Student: How does a nanobody grip a surface where oily side chains lie among glutamates and exposed backbone, when burying a polar group without a partner costs energy? The target is an archaeal Nmd3 N-terminal domain-containing protein.

Target: MSKSTHFNNPKYFEAIIQLRPYNQEVFEFIEKQIQNKNNQEYFISKIEELKTGIDIYFSSQRYARTLGQLLKRKFPKGELLITKKMHTRDRMTDRELSRATVLFRLKKKRDDVKEE

Starting nanobody: QVQLVESGGGVVQPGRSLRLSCAASGFTAIIINRGWYRQAPGKQRELVASIFGEGLGINYADSVKGRFTISRDNSKNTMYLQMNSLKPEDTAVYYCATRVLDRGRFYTYWGQGTQVTVSS

Co-folded model of the target and the binder:
């Protein structure tokens, strides 16, 4: 409710969803969830490409954490790590801003590392 | 507004090569990925190759892996599909596609298609 004015800023973000590595199926799942939610306050403001994956800058911390949980449910072999930075303050408004990092990491299958 | 125009299709003998081009214009939204799809008579449209962003995630259909190469030329806003060692089963209409995120919604734009026919 207190965040309604931020949807006018297309660069606004409260979370970074980190996919490691990039995986088309995982990314498409995220797209589907955002689209199905159909909420103006839920948008991607930036995508940054890295050698290790992608960073998705997302408008809502709460929903980004929900997306992380949905990812873990859909892709149970992945690892989910959520970290939160609580002390960032917007100096123009004197508001405390919290930002989260939602890391979703895919692992290799165990039968790919077979030794005898 | 947004336009995708394919070119480079044609009729070739098996084992030969073709290079498809997709010229893009009018995009102002965040581009998610770009790709080539194909549709053979009586079959559903299928992914052939895709590029995420500026080249991070390149994906190929198993049937074309090792024979086809997707690439981009940012200076010309053009995407390419190099198709080597063509087989009759590659015969299809080939479509380029661009998937974007615009104000919280995902859209896919398609070209009109270009015919590729591989026959002796």
């Amino acid at each position: 409710m207190s965040k309604s004015t931020h949807f006018n800023n297309p660069k606004y973000f409260e979370a970074i969803i980190q996919l490691r590595p990039y995986n088309q199926e995982v990314f498409e799942f995220i797209e589907k969830q955002i689209q199905n939610k159909n909420n103006q306050e839920y948008f991607i403001s930036k995508i940054e490409e890295l050698k290790t994956g992608i960073d998705i800058y997302f408008s809502s911390q709460r929903y980004a954490r929900t997306l992380g949980q949905l990812l873990k449910r859909k892709f149970p072999k992945g690892e989910l790590l959520i970290t939160k930075k609580m002390h960032t303050r917007d100096r123009m408004t004197d508001r405390e801003l919290s930002r989260a990092t939602v890391l979703f990491r895919l692992k290799k299958k165990r039968d790919d590392v077979k030794e005898e | 507004q947004v336009q995708l125009v394919e070119s480079g299709g044609g009729v070739v003998q098996p084992g030969r090569s073709l290079r498809l081009s997709c010229a893009a214009s009018g995009f102002t939204a965040i581009i998610i990925n770009r790709g080539w799809y194909r549709q053979a008579p009586g079959k559903q449209r299928e992914l052939v190759a895709s590029i995420f962003g500026e080249g991070l995630g390149i994906n190929y259909a198993d049937s074309v892996k090792g024979r086809f190469t997707i690439s981009r030329d940012n200076s010309k806003n053009t995407m390419y599909l190099q198709m080597n060692s063509l087989k009759p089963e590659d015969t299809a209409v080939y479509y380029c596609a661009t998937r974007v995120l615009d104000r919280g919604r995902f859209y896919t734009y398609w070209g009109q298609g270009t015919q590729v026919t591989v026959s002796s």

Tutor: We can compare variants with the incumbent, the best design so far. Structures and outcomes alike come from evaluating computer-built interfaces, with nothing measured. Numbering is sequential along each chain, and substitutions are always in the nanobody.

Student: What does F52N+G55K+F106Y do? In CDR2, F52 nestles among target Y22, F27, I47, E49 and I54, and G55 grazes E49. In CDR3, F106 meets target E31 and Q35.

Tutor: It brings a large predicted loss, with no reliable pose. Small, polar asparagine probably fills the ring's mostly hydrophobic pocket poorly, though any of the three could contribute.

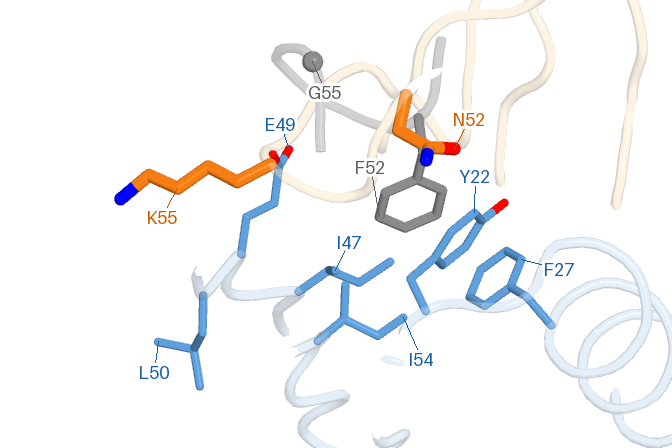
F52N+G55K laid onto the incumbent's pose, with old side chains gray, new ones orange, and target residues including Y22, F27 and E49 blue. In every panel, a dashed line is a polar contact in that particular model; some don't hold up in repeat predictions, and the text doesn't count them.

Student: And G53N+L56N+R105Y? Binder L56 rests against target Y22, E49 and G53, while binder G53 and R105 brush target E49 and N38, respectively.

Tutor: A predicted loss. The placement is uncertain, so lost leucine packing is only a possible cause.

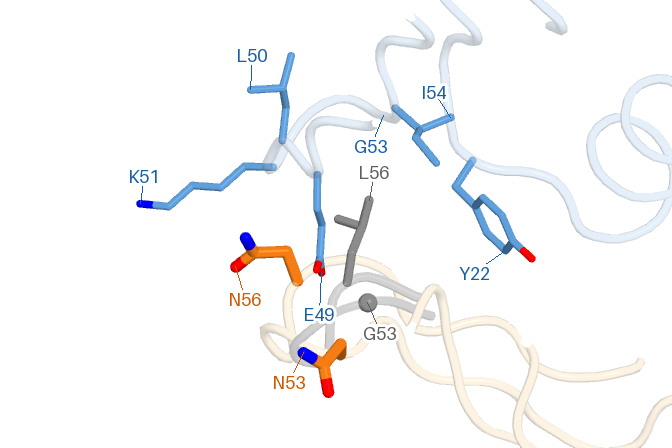
L56N+G53N near target Y22, E49 and K51.

Student: What about F52R+R105Q+F106H, changing both rings and the arginine near target N38?

Tutor: The predicted loss is large, and no dependable pose emerges. Burying a charge in the F52 pocket is plausibly costly.

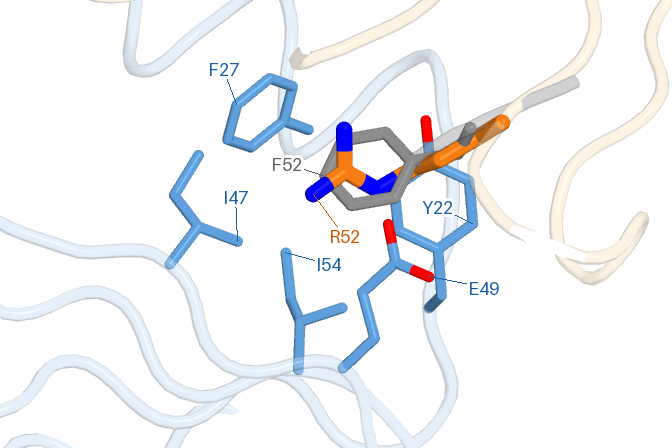
F52R with target Y22, F27, I47 and I54.

Student: Binder G57 only skims target Y22. How does G57N fare?

Tutor: A large predicted gain makes it the incumbent. N57 lies against Y22 and hydrogen-bonds to target E49, through both backbone and side chain, and to the target's L50 backbone. The amide seems to satisfy an exposed strand edge. Elsewhere, binder N33 and Y37 gain bonds to target Q24, while binder I32 and L56 lose some packing.

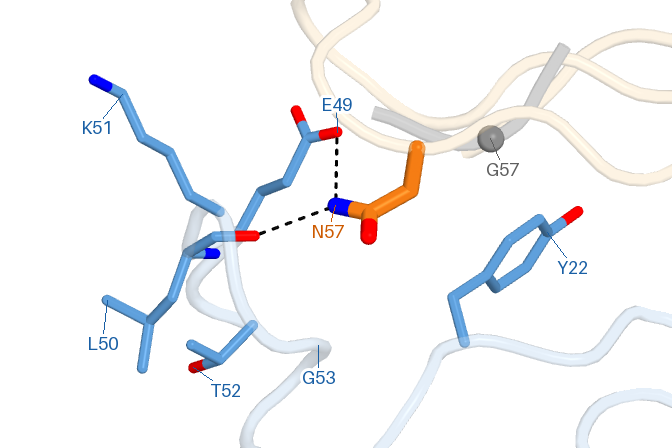
G57N beside target Y22, E49 and L50.

Student: Consider N59H+R99W+G104R. N59 touches target Y22 and Q24, R99 forms salt bridges with target E28 and E31, and G104 pairs backbones with target I44.

Tutor: That is a predicted gain, and all three carry forward. H59 adds target N23, W99 covers target F27, E28 and E31, and R104 reaches target F43 and the F7 backbone. Broader packing may outweigh the lost salt bridges, but no substitution earns individual credit.

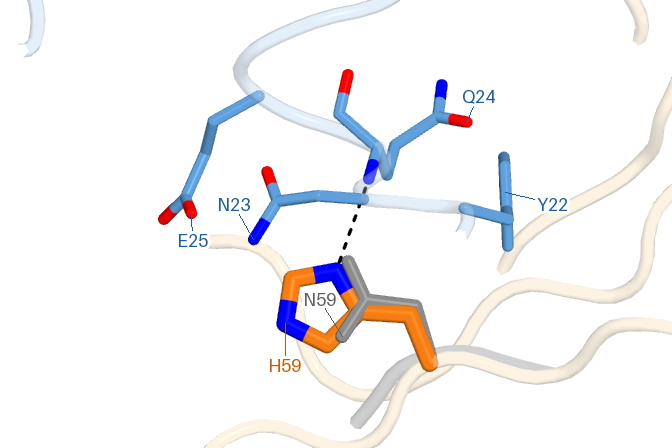
N59H with target Y22, N23 and Q24.

Student: What of N33P+E54V+W99V? N33, in CDR1, bonds to target Y22 and Q24, E54's backbone bonds to target E49, and W99 covers the helix around target F27.

Tutor: A large loss is predicted, without a trustworthy pose. Proline cannot replace the amide's hydrogen bonds, and valine may be too short for the helix.

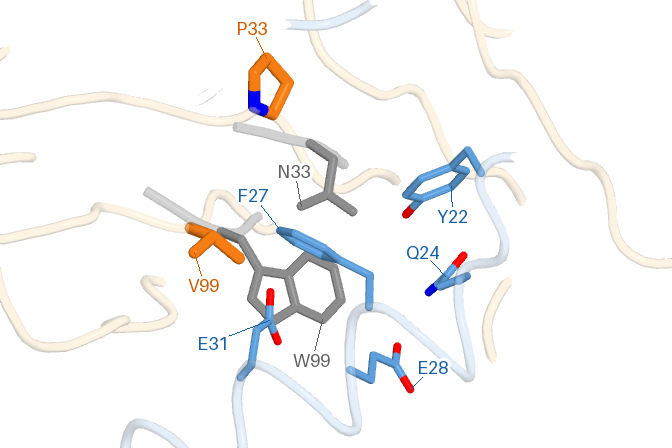
W99V+N33P near target Q24, F27 and E31.

Student: And S50M+H59E+R105Q? The old residues hydrogen-bond to target Y22, the Q24 backbone and N38, respectively.

Tutor: This gives a predicted loss. M50 touches Y22 without bonding, E59 keeps its bond but packs less, and Q105 has no lasting contact. Each may cost something.

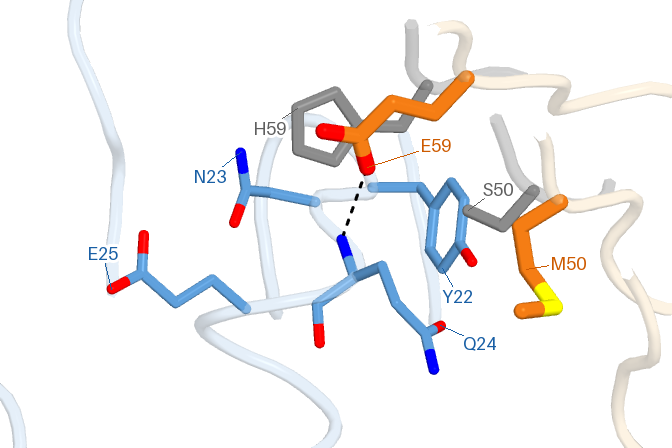
H59E+S50M with target Y22, Q24 and E25.

Student: How about F52L+H59N+R104S? F52 fills its pocket, H59 lines target Y22 through Q24, and R104 meets target F7 and F43.

Tutor: The result is a predicted loss. N59 keeps histidine's contacts and S104 bonds to the target's I44 backbone, but L52 no longer reaches target F27 or I47. An underfilled pocket is the likeliest cause.

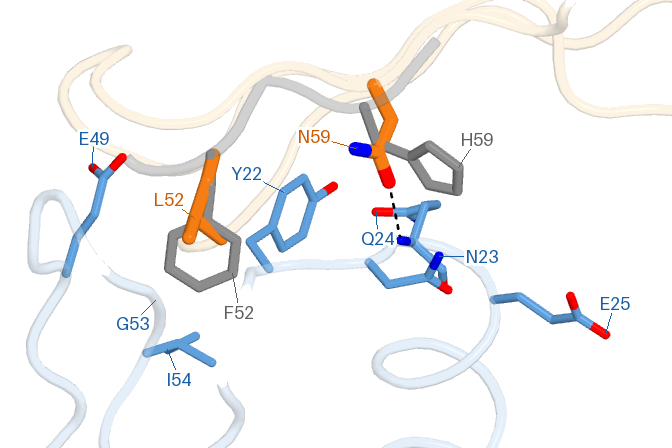
F52L+H59N with target Y22, Q24 and I54.

Student: What does W99K do alone, where the ring covers target F27, E28 and E31?

Tutor: The prediction is essentially unchanged, so the incumbent stays. K99 forms a salt bridge with E31, perhaps offsetting the lost packing.

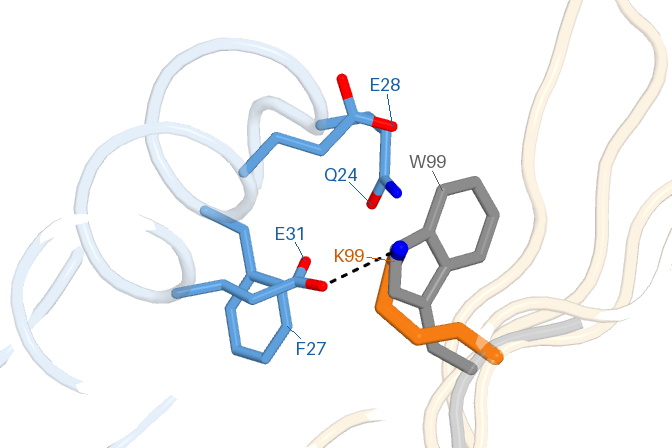
W99K facing target F27, E28 and E31.

Student: Take N33Q+F52V+L56T. N33 bonds to target Y22 and Q24, F52 occupies the pocket, and L56 lies along target E49 and K51.

Tutor: It suffers a large predicted loss and cannot be placed reliably. Valine probably leaves a cavity, and glutamine's extra length may misplace the amide.

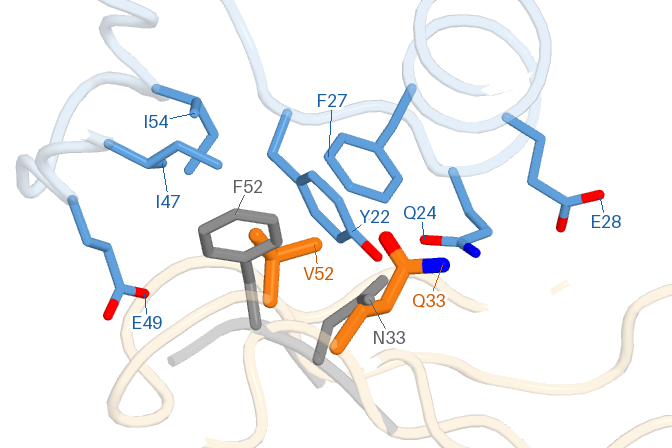
F52V+N33Q laid onto the incumbent's pose, near target Y22, Q24 and F27.

Student: And F52W+I58S+R104Y? Besides the pocket ring, it changes I58, which grazes target Y22, and R104, beside target F7 and F43.

Tutor: Another large predicted loss. W52 keeps the pocket contacts and adds a bond to Y22, S58 makes no stable contact, and Y104 lacks the F7 bond. Binder N33, Y37 and W99 also lose contacts, so the bulkier ring may displace its neighbours.

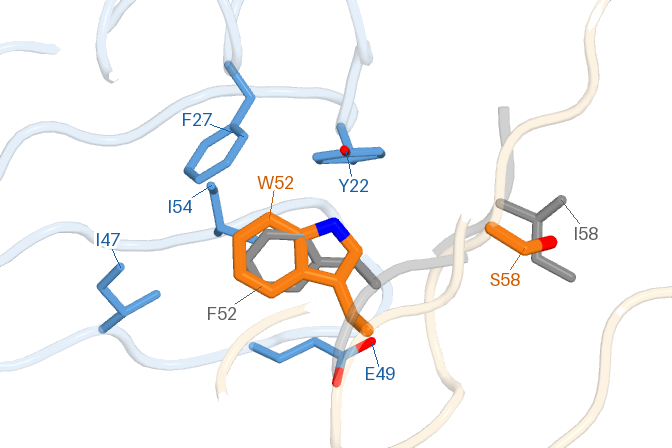
F52W+I58S with target Y22, F27 and I47.

Student: Binder S50 bonds to target Y22 and touches Q24. What happens with S50R?

Tutor: On its own it causes a large predicted loss. R50 reaches target Q24 and F27 and pairs with E31, but binder N33 loses its hold on Y22, Q24 and F27. Arginine apparently crowds out a network worth more than the new salt bridge.

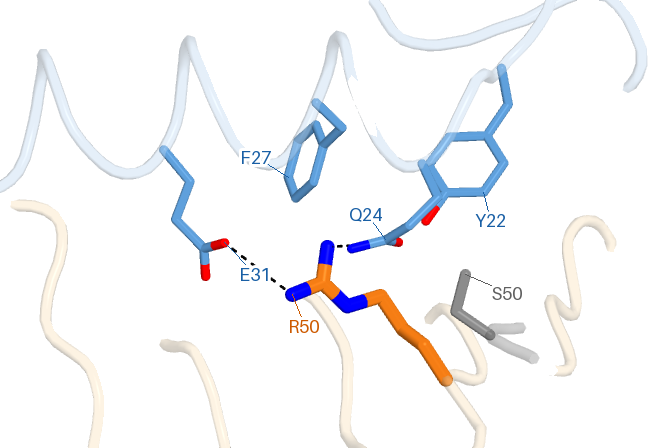
S50R among target Y22, Q24, F27 and E31.

Student: What about N33L+L56Y+R105L? N33 bonds to target Y22 and Q24, L56 flanks target E49 and K51, and R105 bonds to target N38.

Tutor: The predicted loss is large. Y56 preserves leucine's contacts, L105 hardly reaches the target, and L33 touches only target F27. Losing the amide's bonds probably matters most.

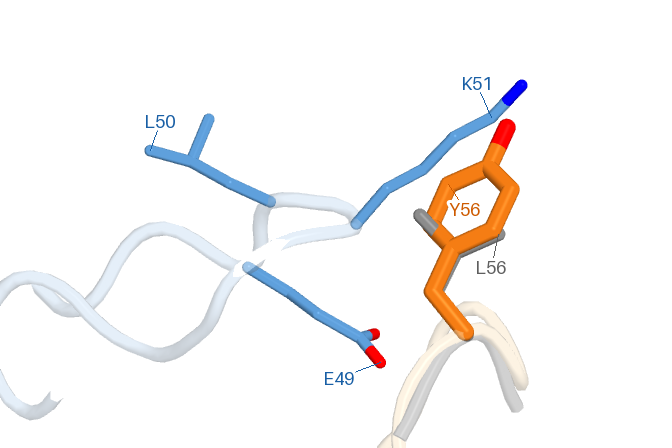
L56Y alongside target E49, L50 and K51.

Student: And G53H+H59M+F106R? Binder G53 skims target E49, H59 bonds to the target's Q24 backbone, and F106 now sits among target F27, E31, I44 and I47.

Tutor: A large predicted loss follows. H53 adds little, M59 drops the bond, and R106 pairs with E31 but abandons the hydrophobic residues. Charge seems a poor exchange for that packing.

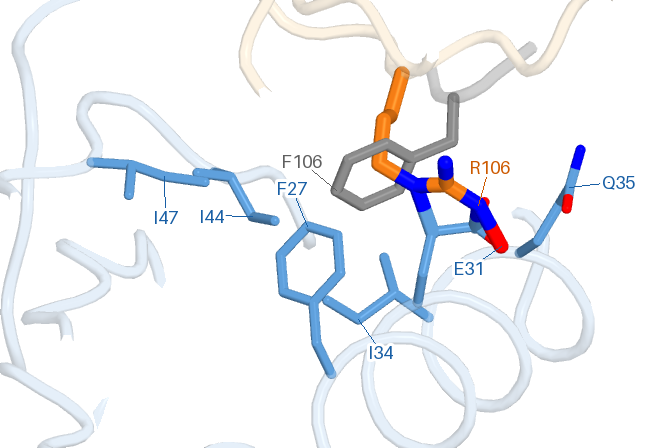
F106R with target F27, E31, I44 and I47.

Student: How does G53A+N57D+R105L compare? Binder G53 is near target E49, N57 bonds to target E49 and L50, and R105 to target N38.

Tutor: It shows a large predicted loss. A53 has no lasting contact, and L105 leans on target N38 and N39. D57 loses the strand bonds and puts negative charge beside E49, a likely cause, since aspartate's side chain lacks the amide's hydrogen-bond donor.

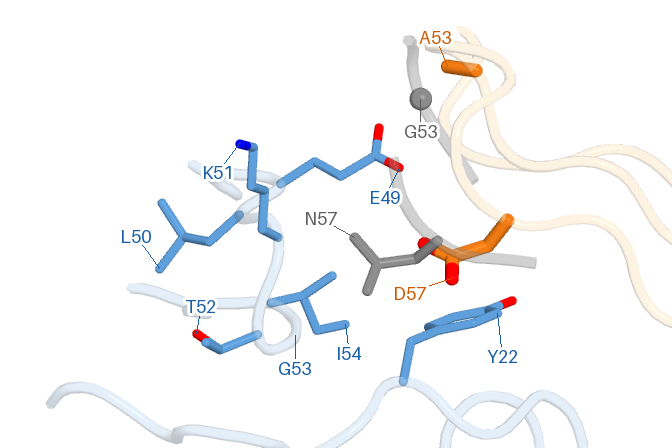
N57D+G53A near target Y22, E49 and L50.

Student: What does R105T do alone, given arginine's bond to target N38?

Tutor: Neither gain nor loss is predicted, and the incumbent stands. T105 simply rests on N38, suggesting that the bond is dispensable.

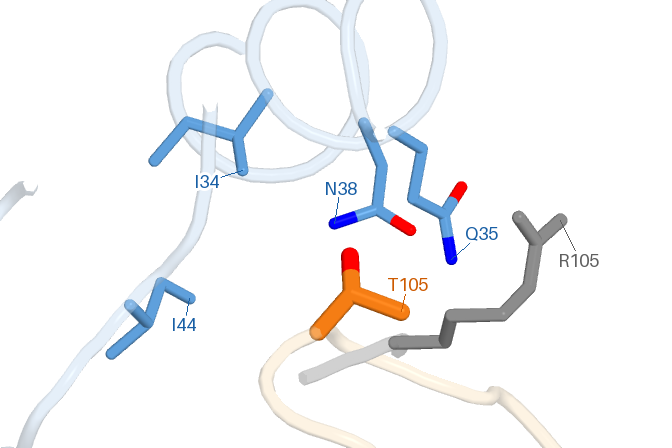
R105T near target Q35 and N38.

Student: Consider I30R+W99K+F106I. I30, in CDR1, has no stable contact, W99 covers the target helix, and F106 meets target F27, E31, I44 and I47.

Tutor: A predicted gain makes this the incumbent. R30 bonds to the target's I47 backbone, K99 forms salt bridges with target E28 and E31, and I106 retains the ring's contacts. W99K was neutral alone, so the benefit probably involves the other substitutions or the combination.

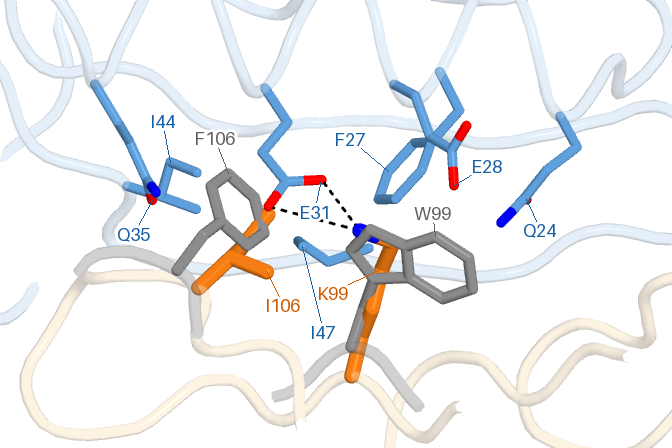
F106I+W99K with target F27, E28, E31 and I47.

Student: And F52L+R104S+I106F? F52 and I106 both touch target F27 and I47, while R104 engages target F7, F43 and I44.

Tutor: Here the predicted loss is large. L52 again misses F27 and I47, S104 loses F7, and F106 keeps its packing but lacks the backbone bond to target Q35. Binder K99 also lets go of target E28, so several effects may add up.

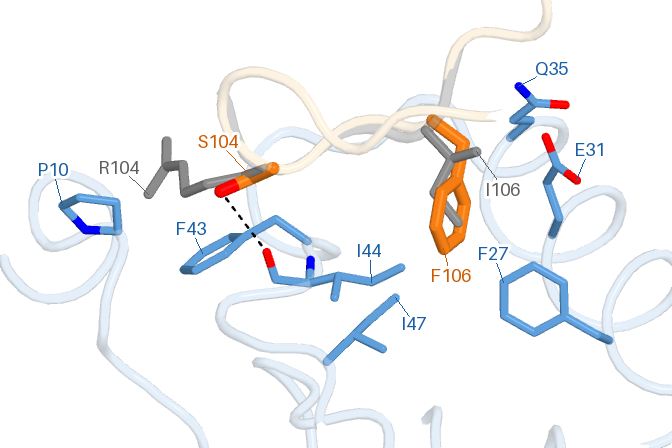
I106F+R104S near target F27, F43 and I44.

Student: What about H59R+K99L+I106R? H59 bonds to the target's Q24 backbone, K99 pairs with target E28 and E31, and I106 covers the hydrophobic patch.

Tutor: A large predicted loss, with no credible pose. Plausibly the chemistry is mismatched, with leucine facing acids and arginine facing oily side chains.

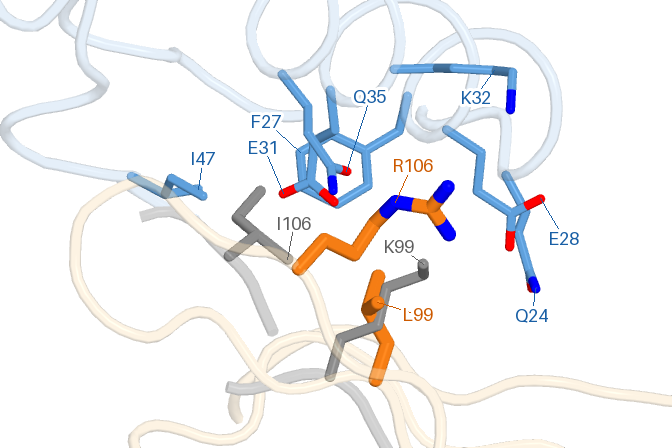
I106R+K99L with target F27, E28 and E31.

Student: Which design comes out best overall?

Tutor: The one carrying I30R+G57N+N59H+R99K+G104R+F106I, a large predicted gain over the start: QVQLVESGGGVVQPGRSLRLSCAASGFTARIINRGWYRQAPGKQRELVASIFGEGLNIHYADSVKGRFTISRDNSKNTMYLQMNSLKPEDTAVYYCATKVLDRRRIYTYWGQGTQVTVSS

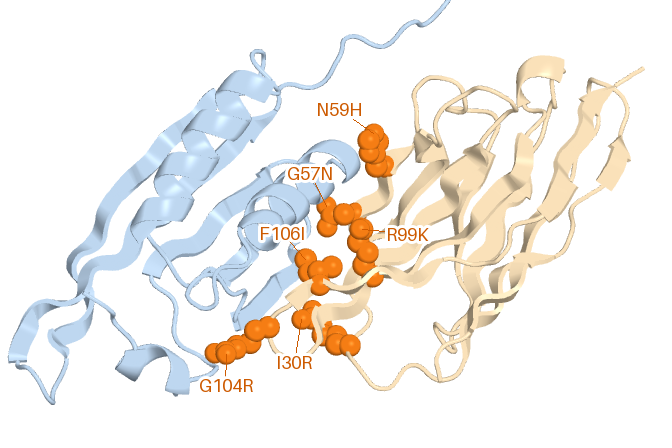
The final complex, with the target pale blue, the nanobody pale orange, and side chains differing from the start as orange spheres.

Student: So what does this target want from a binder?

Tutor: The predictions favor hydrophobic anchors surrounded by matched polar groups. On the binder, that means phenylalanine at 52 and isoleucine or phenylalanine at 106, both against target F27 and I47. Asparagine at 57, bonding to the target strand at E49 and L50, has the clearest individual support. Binder N33 and a small S50 serve target Y22 and Q24, with binder H59 alongside. Position 99 accepts lysine to pair with the helix's glutamates or tryptophan to cover them, and arginines at 30 and 104 reach target backbone. Position 105 appears more forgiving.

They disfavor arginine at 50 and, judging from combined substitutions, resizing the ring at 52, an acid at 57, replacing asparagine at 33, or a charge at 106.